# Side-chain requirements of a minibinder against a *Plesiomonas shigelloides* PHA granule-associated protein

The site considered here, on the PHA granule-associated protein of *Plesiomonas shigelloides*, posed a problem of mixed chemistry. Its helices and a short connecting loop presented aliphatic and aromatic side chains interspersed with polar ones. A binder must cover such nonpolar surface without stripping water from polar groups and leaving them unpaired.

Target sequence: MSTEIFKTFADQAQNFYAPVYKYNRLLTENLEQLSKVQLSAAKAYSELGLEQIKAVGDIKDPQSLVAFGNKQLELVNKISKQLLDDTQKLSSMNEQFKKELETLTKDQLSHLQVNAN

Starting binder, a two-helix design of 64 residues: MNNPTPVSVLVGFVGFTLIIMKIIVKRLKEKYPDEGEEIDELAEKIEAKFLKKMLKEIEKLEKA

None of the binders was made or assayed, and all structures and effects on binding are computational predictions.

In the starting model, the binder's first helix ran from target Leu83, past Gln52 and Gln72, towards the target loop around Lys60. Its second helix returned along target Pro62, Leu73, Ser80 and Leu84. Each mutant was built on the current lead, meaning the best design up to that point, and compared with it. Mutations always refer to the binder.

## The middle of the interface

The double mutation I46Y/K53Y, in the second helix, was predicted to be neutral. Binder Ile46 had rested on target Leu65 and Gly69, whereas the larger tyrosine lay across Val66, Gly69, Asn70 and Leu73 and hydrogen-bonded to Asn70. At position 53, tyrosine preserved the lysine's hydrogen bond to target Asn77 and its contact with Val76, but left Leu73. The rearrangement brought no net advantage, and the starting design remained the current lead.

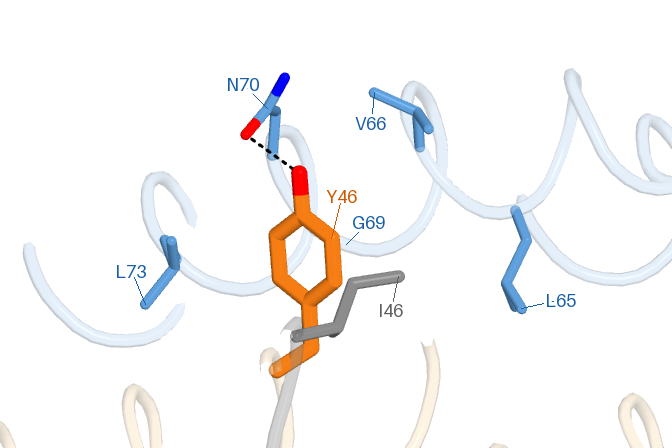
I46Y beside target Leu65, Val66, Gly69, Asn70 and Leu73, with the old side chain in gray, the new one in orange and target residues in blue. These views use one predicted model apiece and draw its polar contacts as dashes; the text counts only contacts that most of the models share.

With T17N, in the first helix, predicted affinity was lower. Both threonine and asparagine hydrogen-bonded to target Gln52, but only threonine also packed against Gln72. This suggested that the hydrogen bond supplied only part of the value of the position.

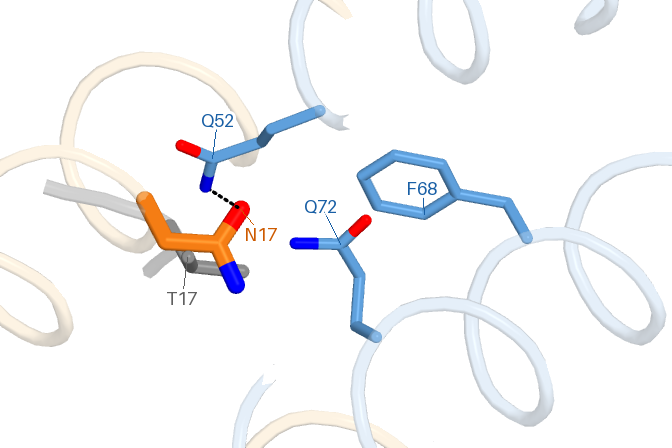
T17N with target Gln52, Phe68 and Gln72.

The F13K/T17Q mutant underperformed by a wide margin in silico. It could not be placed reliably on the target, so its contacts were unknown. Binder Phe13 had lain against target Gln52, Leu75, Val76 and Ile79, a mostly nonpolar patch where a charged lysine would plausibly be costly, although this mutant could not separate the two mutations.

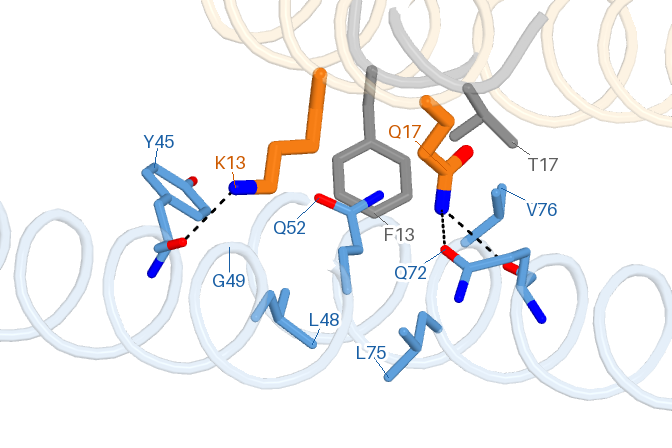
F13K and T17Q near target Leu48, Gln52, Gln72, Leu75 and Val76.

L10R reduced predicted binding and likewise gave no dependable binding geometry. Binder Leu10, in the first helix, had only grazed target Val76, Ile79 and Leu83. Even the edge of this hydrophobic surface may have been a poor setting for a bulky, charged guanidinium group.

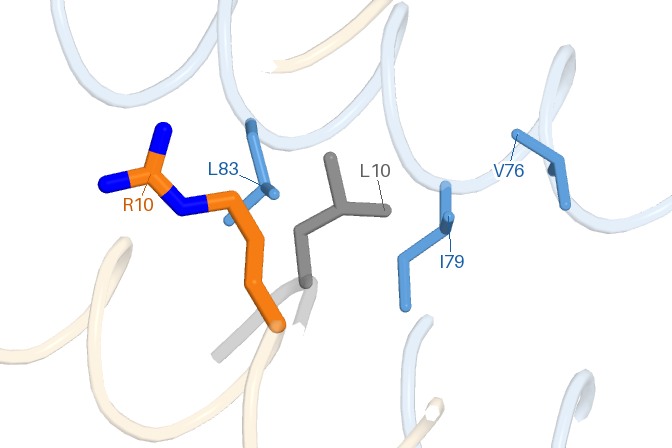
L10R with target Val76, Ile79 and Leu83.

## The patch at target Leu83 and Leu84

Together, I39L and L61V were predicted to be deleterious. The two positions lay at opposite ends of the second helix. Leucine at 39 retained the isoleucine's contact with target Pro62, while valine at 61 reached only target Leu84, where leucine had also covered Leu83. The shorter reach was a likely cause, though it was not isolated.

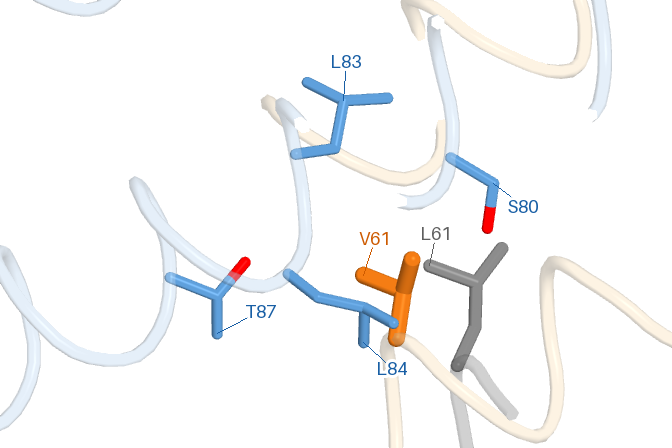
L61V with target Ser80, Leu83, Leu84 and Thr87.

For E57S/L61R, predicted affinity was far lower, and no trustworthy complex was obtained. In the current lead, binder Glu57 hydrogen-bonded to target Ser80, one helical turn from where binder Leu61 met the target's leucine pair. Shortening the polar partner, placing a charge against the leucines, or both could have undermined this end of the interface.

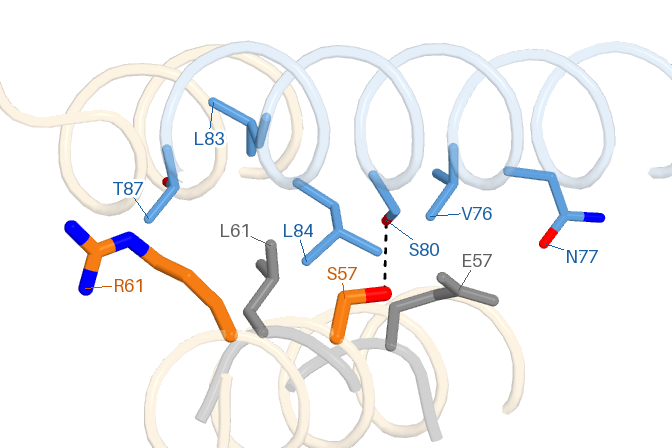
E57S and L61R near target Asn77, Ser80, Leu83 and Leu84.

The I20A/L61F mutant underperformed in silico. Phenylalanine at 61 still contacted target Leu83 and Leu84. In the first helix, binder Ile20 had lightly touched target Gln52, Val56 and Phe68, but alanine brushed only Val56, and binder Ile24 also lost its contact with target Phe68. Either thinner packing there or a poorer fit of the aromatic ring might have been responsible.

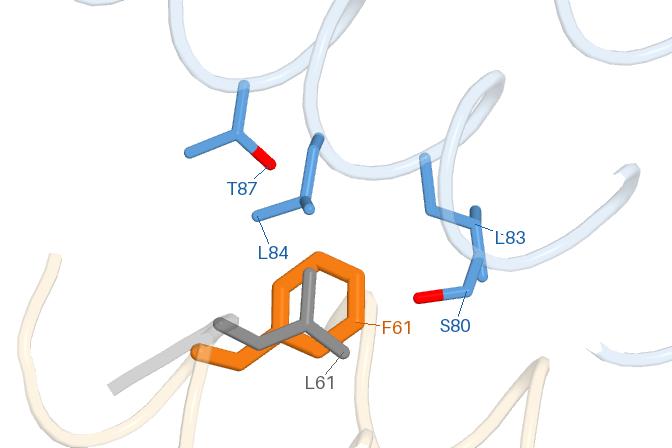
L61F with target Ser80, Leu83, Leu84 and Thr87.

## Around target Gln52 and Gln72

F50L improved predicted binding, and this mutant became the current lead. Binder Phe50, midway along the second helix, had contacted target Gly69, Gln72 and Leu73, and leucine kept Gln72 and Leu73. The contacts alone did not explain the gain, but a smaller, more flexible side chain may have fitted more easily against the target helix.

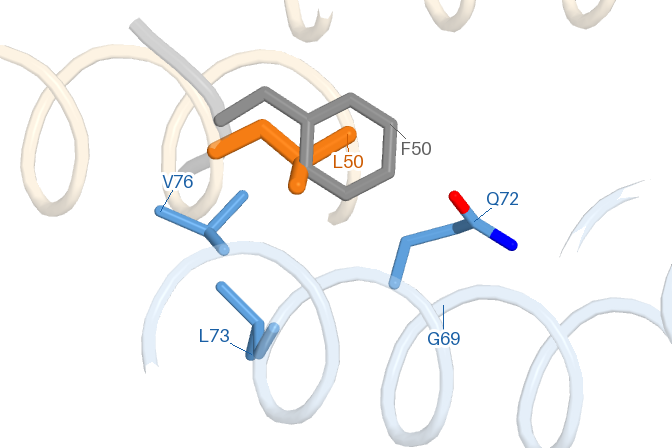
F50L with target Gly69, Gln72, Leu73 and Val76.

Combining E35L with the reversion L50F lowered predicted affinity. The restored phenylalanine regained target Gly69, while leucine at 35, in the binder's loop, made only slight contact with target Pro62, against which glutamate had packed. The result agreed with a preference for leucine at 50, although the loop mutation may have contributed.

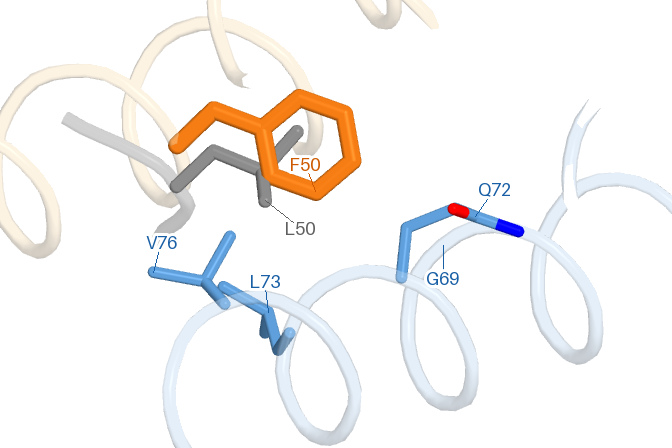
L50F with target Gly69, Gln72, Leu73 and Val76.

The T17Q/K49Q mutant outperformed the current lead in silico and replaced it. In the preceding model, binder Thr17 hydrogen-bonded to target Gln52 and Gln72. Glutamine bonded to both the side chain and the backbone of target Gln72 and, unlike the shorter asparagine, maintained packing against it. Position 49 contacted target Leu73 before and after. The reach of glutamine at 17 offered a plausible explanation, although K49Q could have shared the credit. The result also pointed to F13K as the likelier liability in F13K/T17Q.

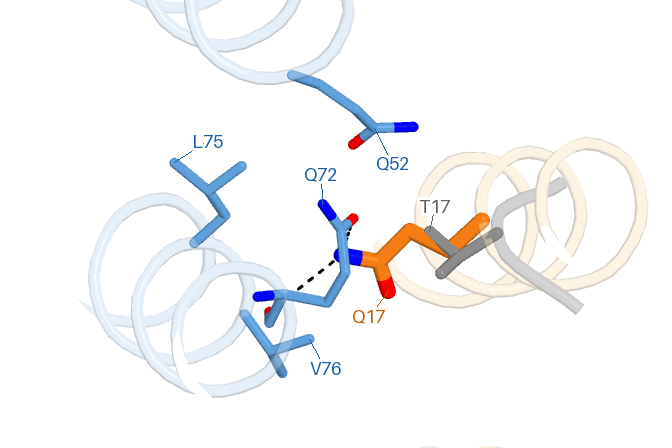
T17Q with target Gln52, Gln72, Leu75 and Val76.

F13M was predicted to be deleterious. In the current lead, the ring of binder Phe13 spanned target Leu48, Leu75 and Ile79, whereas methionine retained only Ile79. Hydrophobicity alone thus appeared insufficient, and the breadth of the ring probably mattered.

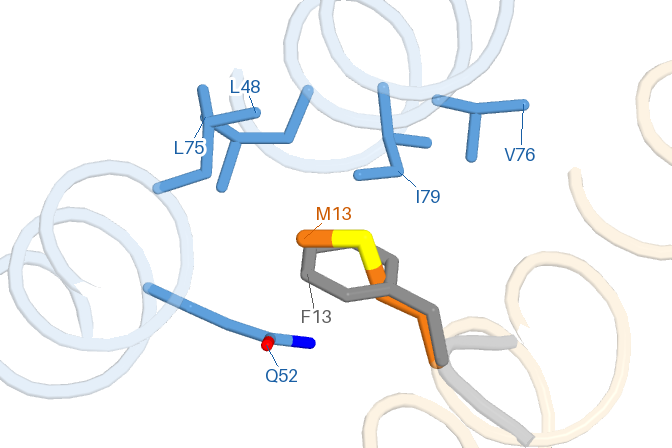
F13M with target Leu48, Gln52, Leu75, Val76 and Ile79.

After I20M and K31V, both in the first helix, predicted binding was essentially unchanged, and neither was retained. Methionine lay against target Gln52 as isoleucine had. Binder Lys31 had only skimmed target Lys60, so there was probably little to lose when valine made no persistent contact.

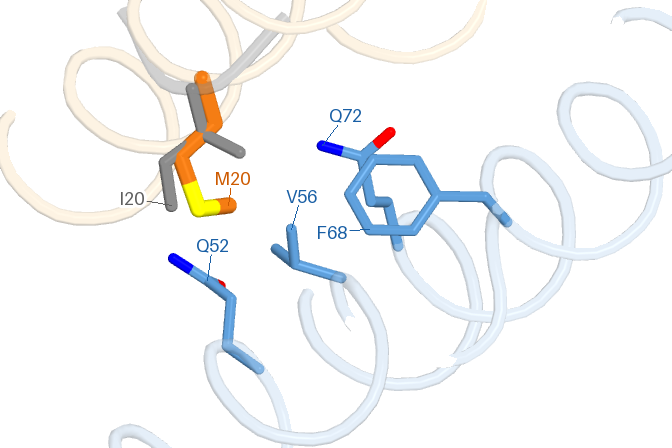
I20M with target Gln52, Val56, Phe68 and Gln72.

## The two ends of the interface

P6S, near the start of the first helix, was predicted to be neutral and was not adopted. Serine kept the proline's contact with target Leu83 and added a hydrogen bond to Thr87. At the rim of an interface, such a bond may do little more than replace one to water.

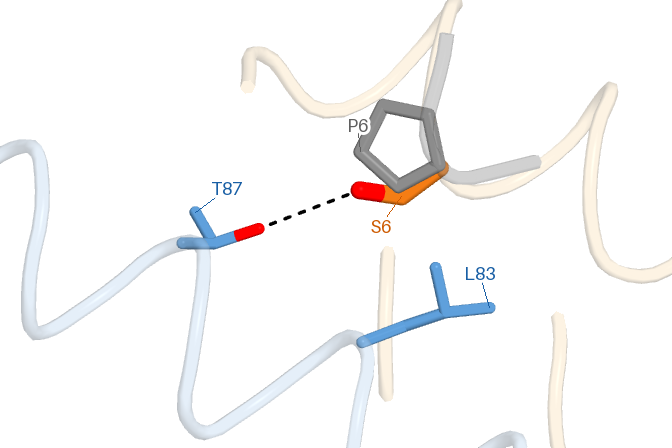
P6S with target Leu83 and Thr87.

The loop mutation Y32F left predicted affinity about the same, so tyrosine stayed. Removing the hydroxyl eliminated a hydrogen bond to the backbone of target Lys60, while the ring remained against Asp61 and Pro62. That bond therefore seemed dispensable.

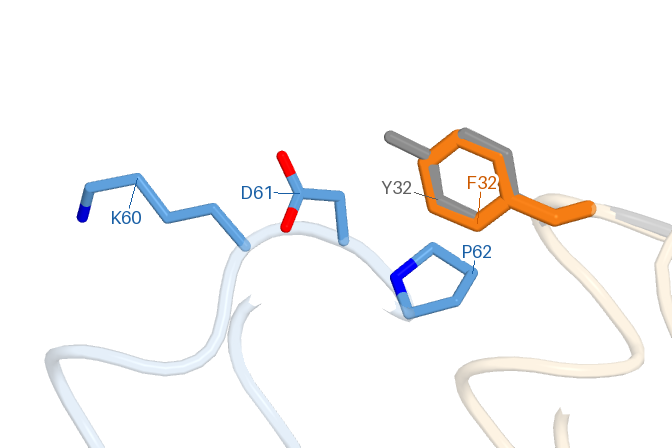
Y32F with target Lys60, Asp61 and Pro62.

Predicted binding was also unchanged by E35K, which was set aside. Glutamate and lysine each made only glancing contact with target Pro62. Tolerance of a charge reversal suggested that this loop position had no important electrostatic partner.

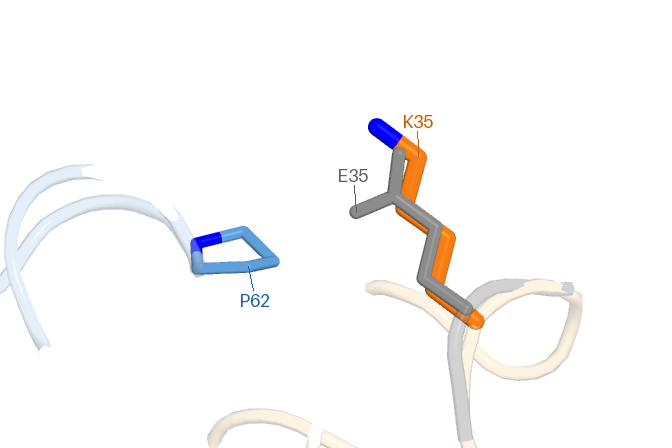
E35K with target Pro62.

The pair P6A/I24A was predicted to be beneficial, and the mutant became the current lead. Alanine at 6 still contacted target Leu83. Further along the first helix, binder Ile24 had packed against target Val56, Ile59 and Phe68, whereas alanine merely brushed Ile59 and Leu65. Elsewhere, binder Met1 gained contact with target Tyr45 and Leu83, and binder Phe16 with target Ile53. The helix may have settled differently, but the gain could not be assigned to either mutation.

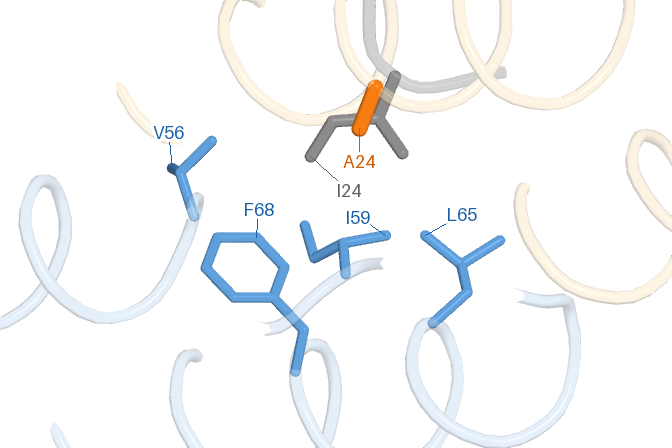
I24A with target Val56, Ile59, Leu65 and Phe68.

The V9R mutant underperformed in silico. Arginine contacted target Tyr45 and Leu83 from the first helix, as valine had, but binder Met1 lost its contact with target Tyr45. The long, charged side chain may have crowded the binder's N terminus or been poorly solvated on this largely nonpolar surface.

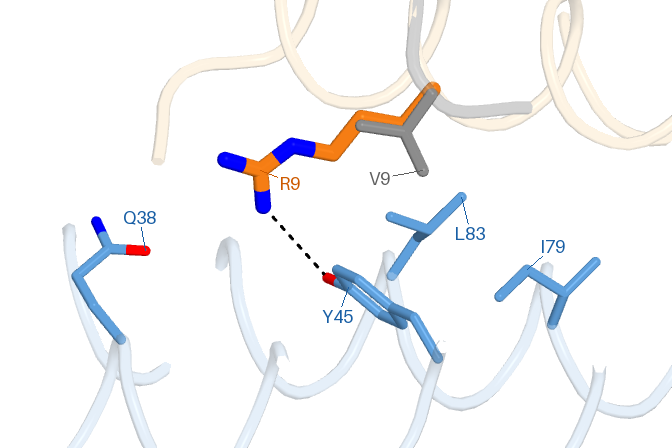
V9R with target Gln38, Tyr45, Ile79 and Leu83.

L42I and L61I, both in the second helix, were jointly predicted to be neutral and were not carried forward. Isoleucine at 42 added target Leu65 to the leucine's contacts with Pro62 and Val66, while binder Ile46 lost target Leu65. Isoleucine at 61 kept target Leu83 but gave up Leu84. The isomers apparently redistributed packing without improving it.

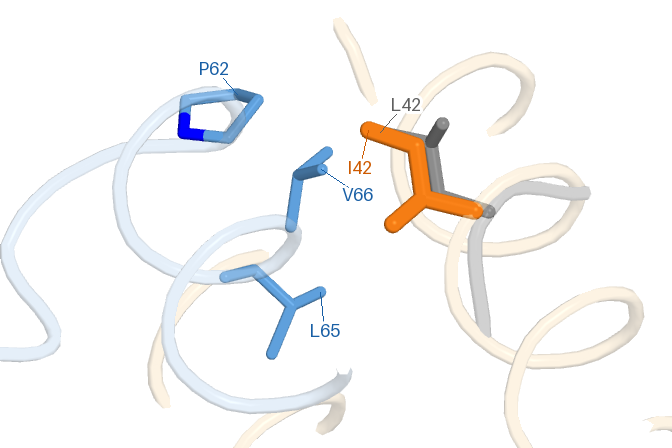
L42I with target Pro62, Leu65 and Val66.

## The interface as a whole

The best design was the P6A/I24A mutant, which also inherited F50L, T17Q and K49Q. It far outperformed the starting design in silico, and its interface was predicted with confidence.

Final sequence: MNNPTAVSVLVGFVGFQLIIMKIAVKRLKEKYPDEGEEIDELAEKIEAQLLKKMLKEIEKLEKA

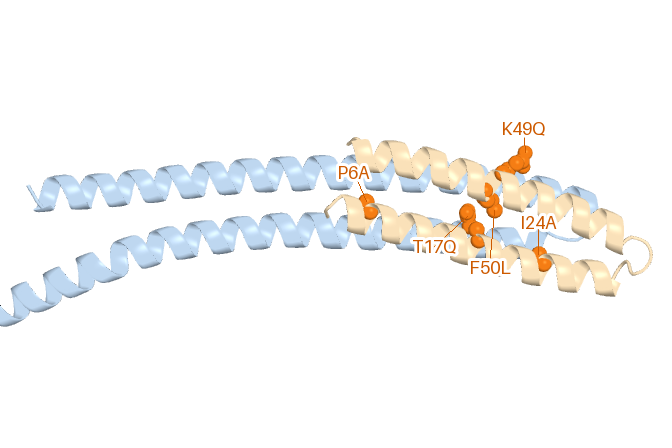
The final complex, with the target in pale blue, the binder in pale orange and side chains that differ from the start as orange spheres.

The predictions favored a hydrophobic binder face with polar groups placed opposite those of the target. On the first helix, this meant phenylalanine at 13 across target Leu48, Leu75 and Ile79, nonpolar residues at 9 and 10, and a side chain at 17 able both to pack and to hydrogen-bond at target Gln72. Glutamine at 17 and 49 was favored as a pair, as was alanine at 6 and 24.

On the second helix, the predictions preferred leucine to phenylalanine at 50, and no mutant that replaced leucine at 61 improved on it. Binder Lys53 and Glu57 supplied hydrogen bonds to target Asn77 and Ser80. Binder Met21 and Leu28 covered the region around target Leu65 but were never varied, while the loop tolerated loss of the hydroxyl at 32 and charge reversal at 35.

The clearest feature to avoid was positive charge facing the target's hydrophobic stretch from Leu75 to Leu84. Every mutant with lysine or arginine at binder position 9, 10, 13 or 61 had lower predicted affinity, although those at 13 and 61 carried a second mutation. Methionine at 13 and asparagine at 17 were also disfavored, and an added hydrogen bond did not by itself ensure better predicted binding.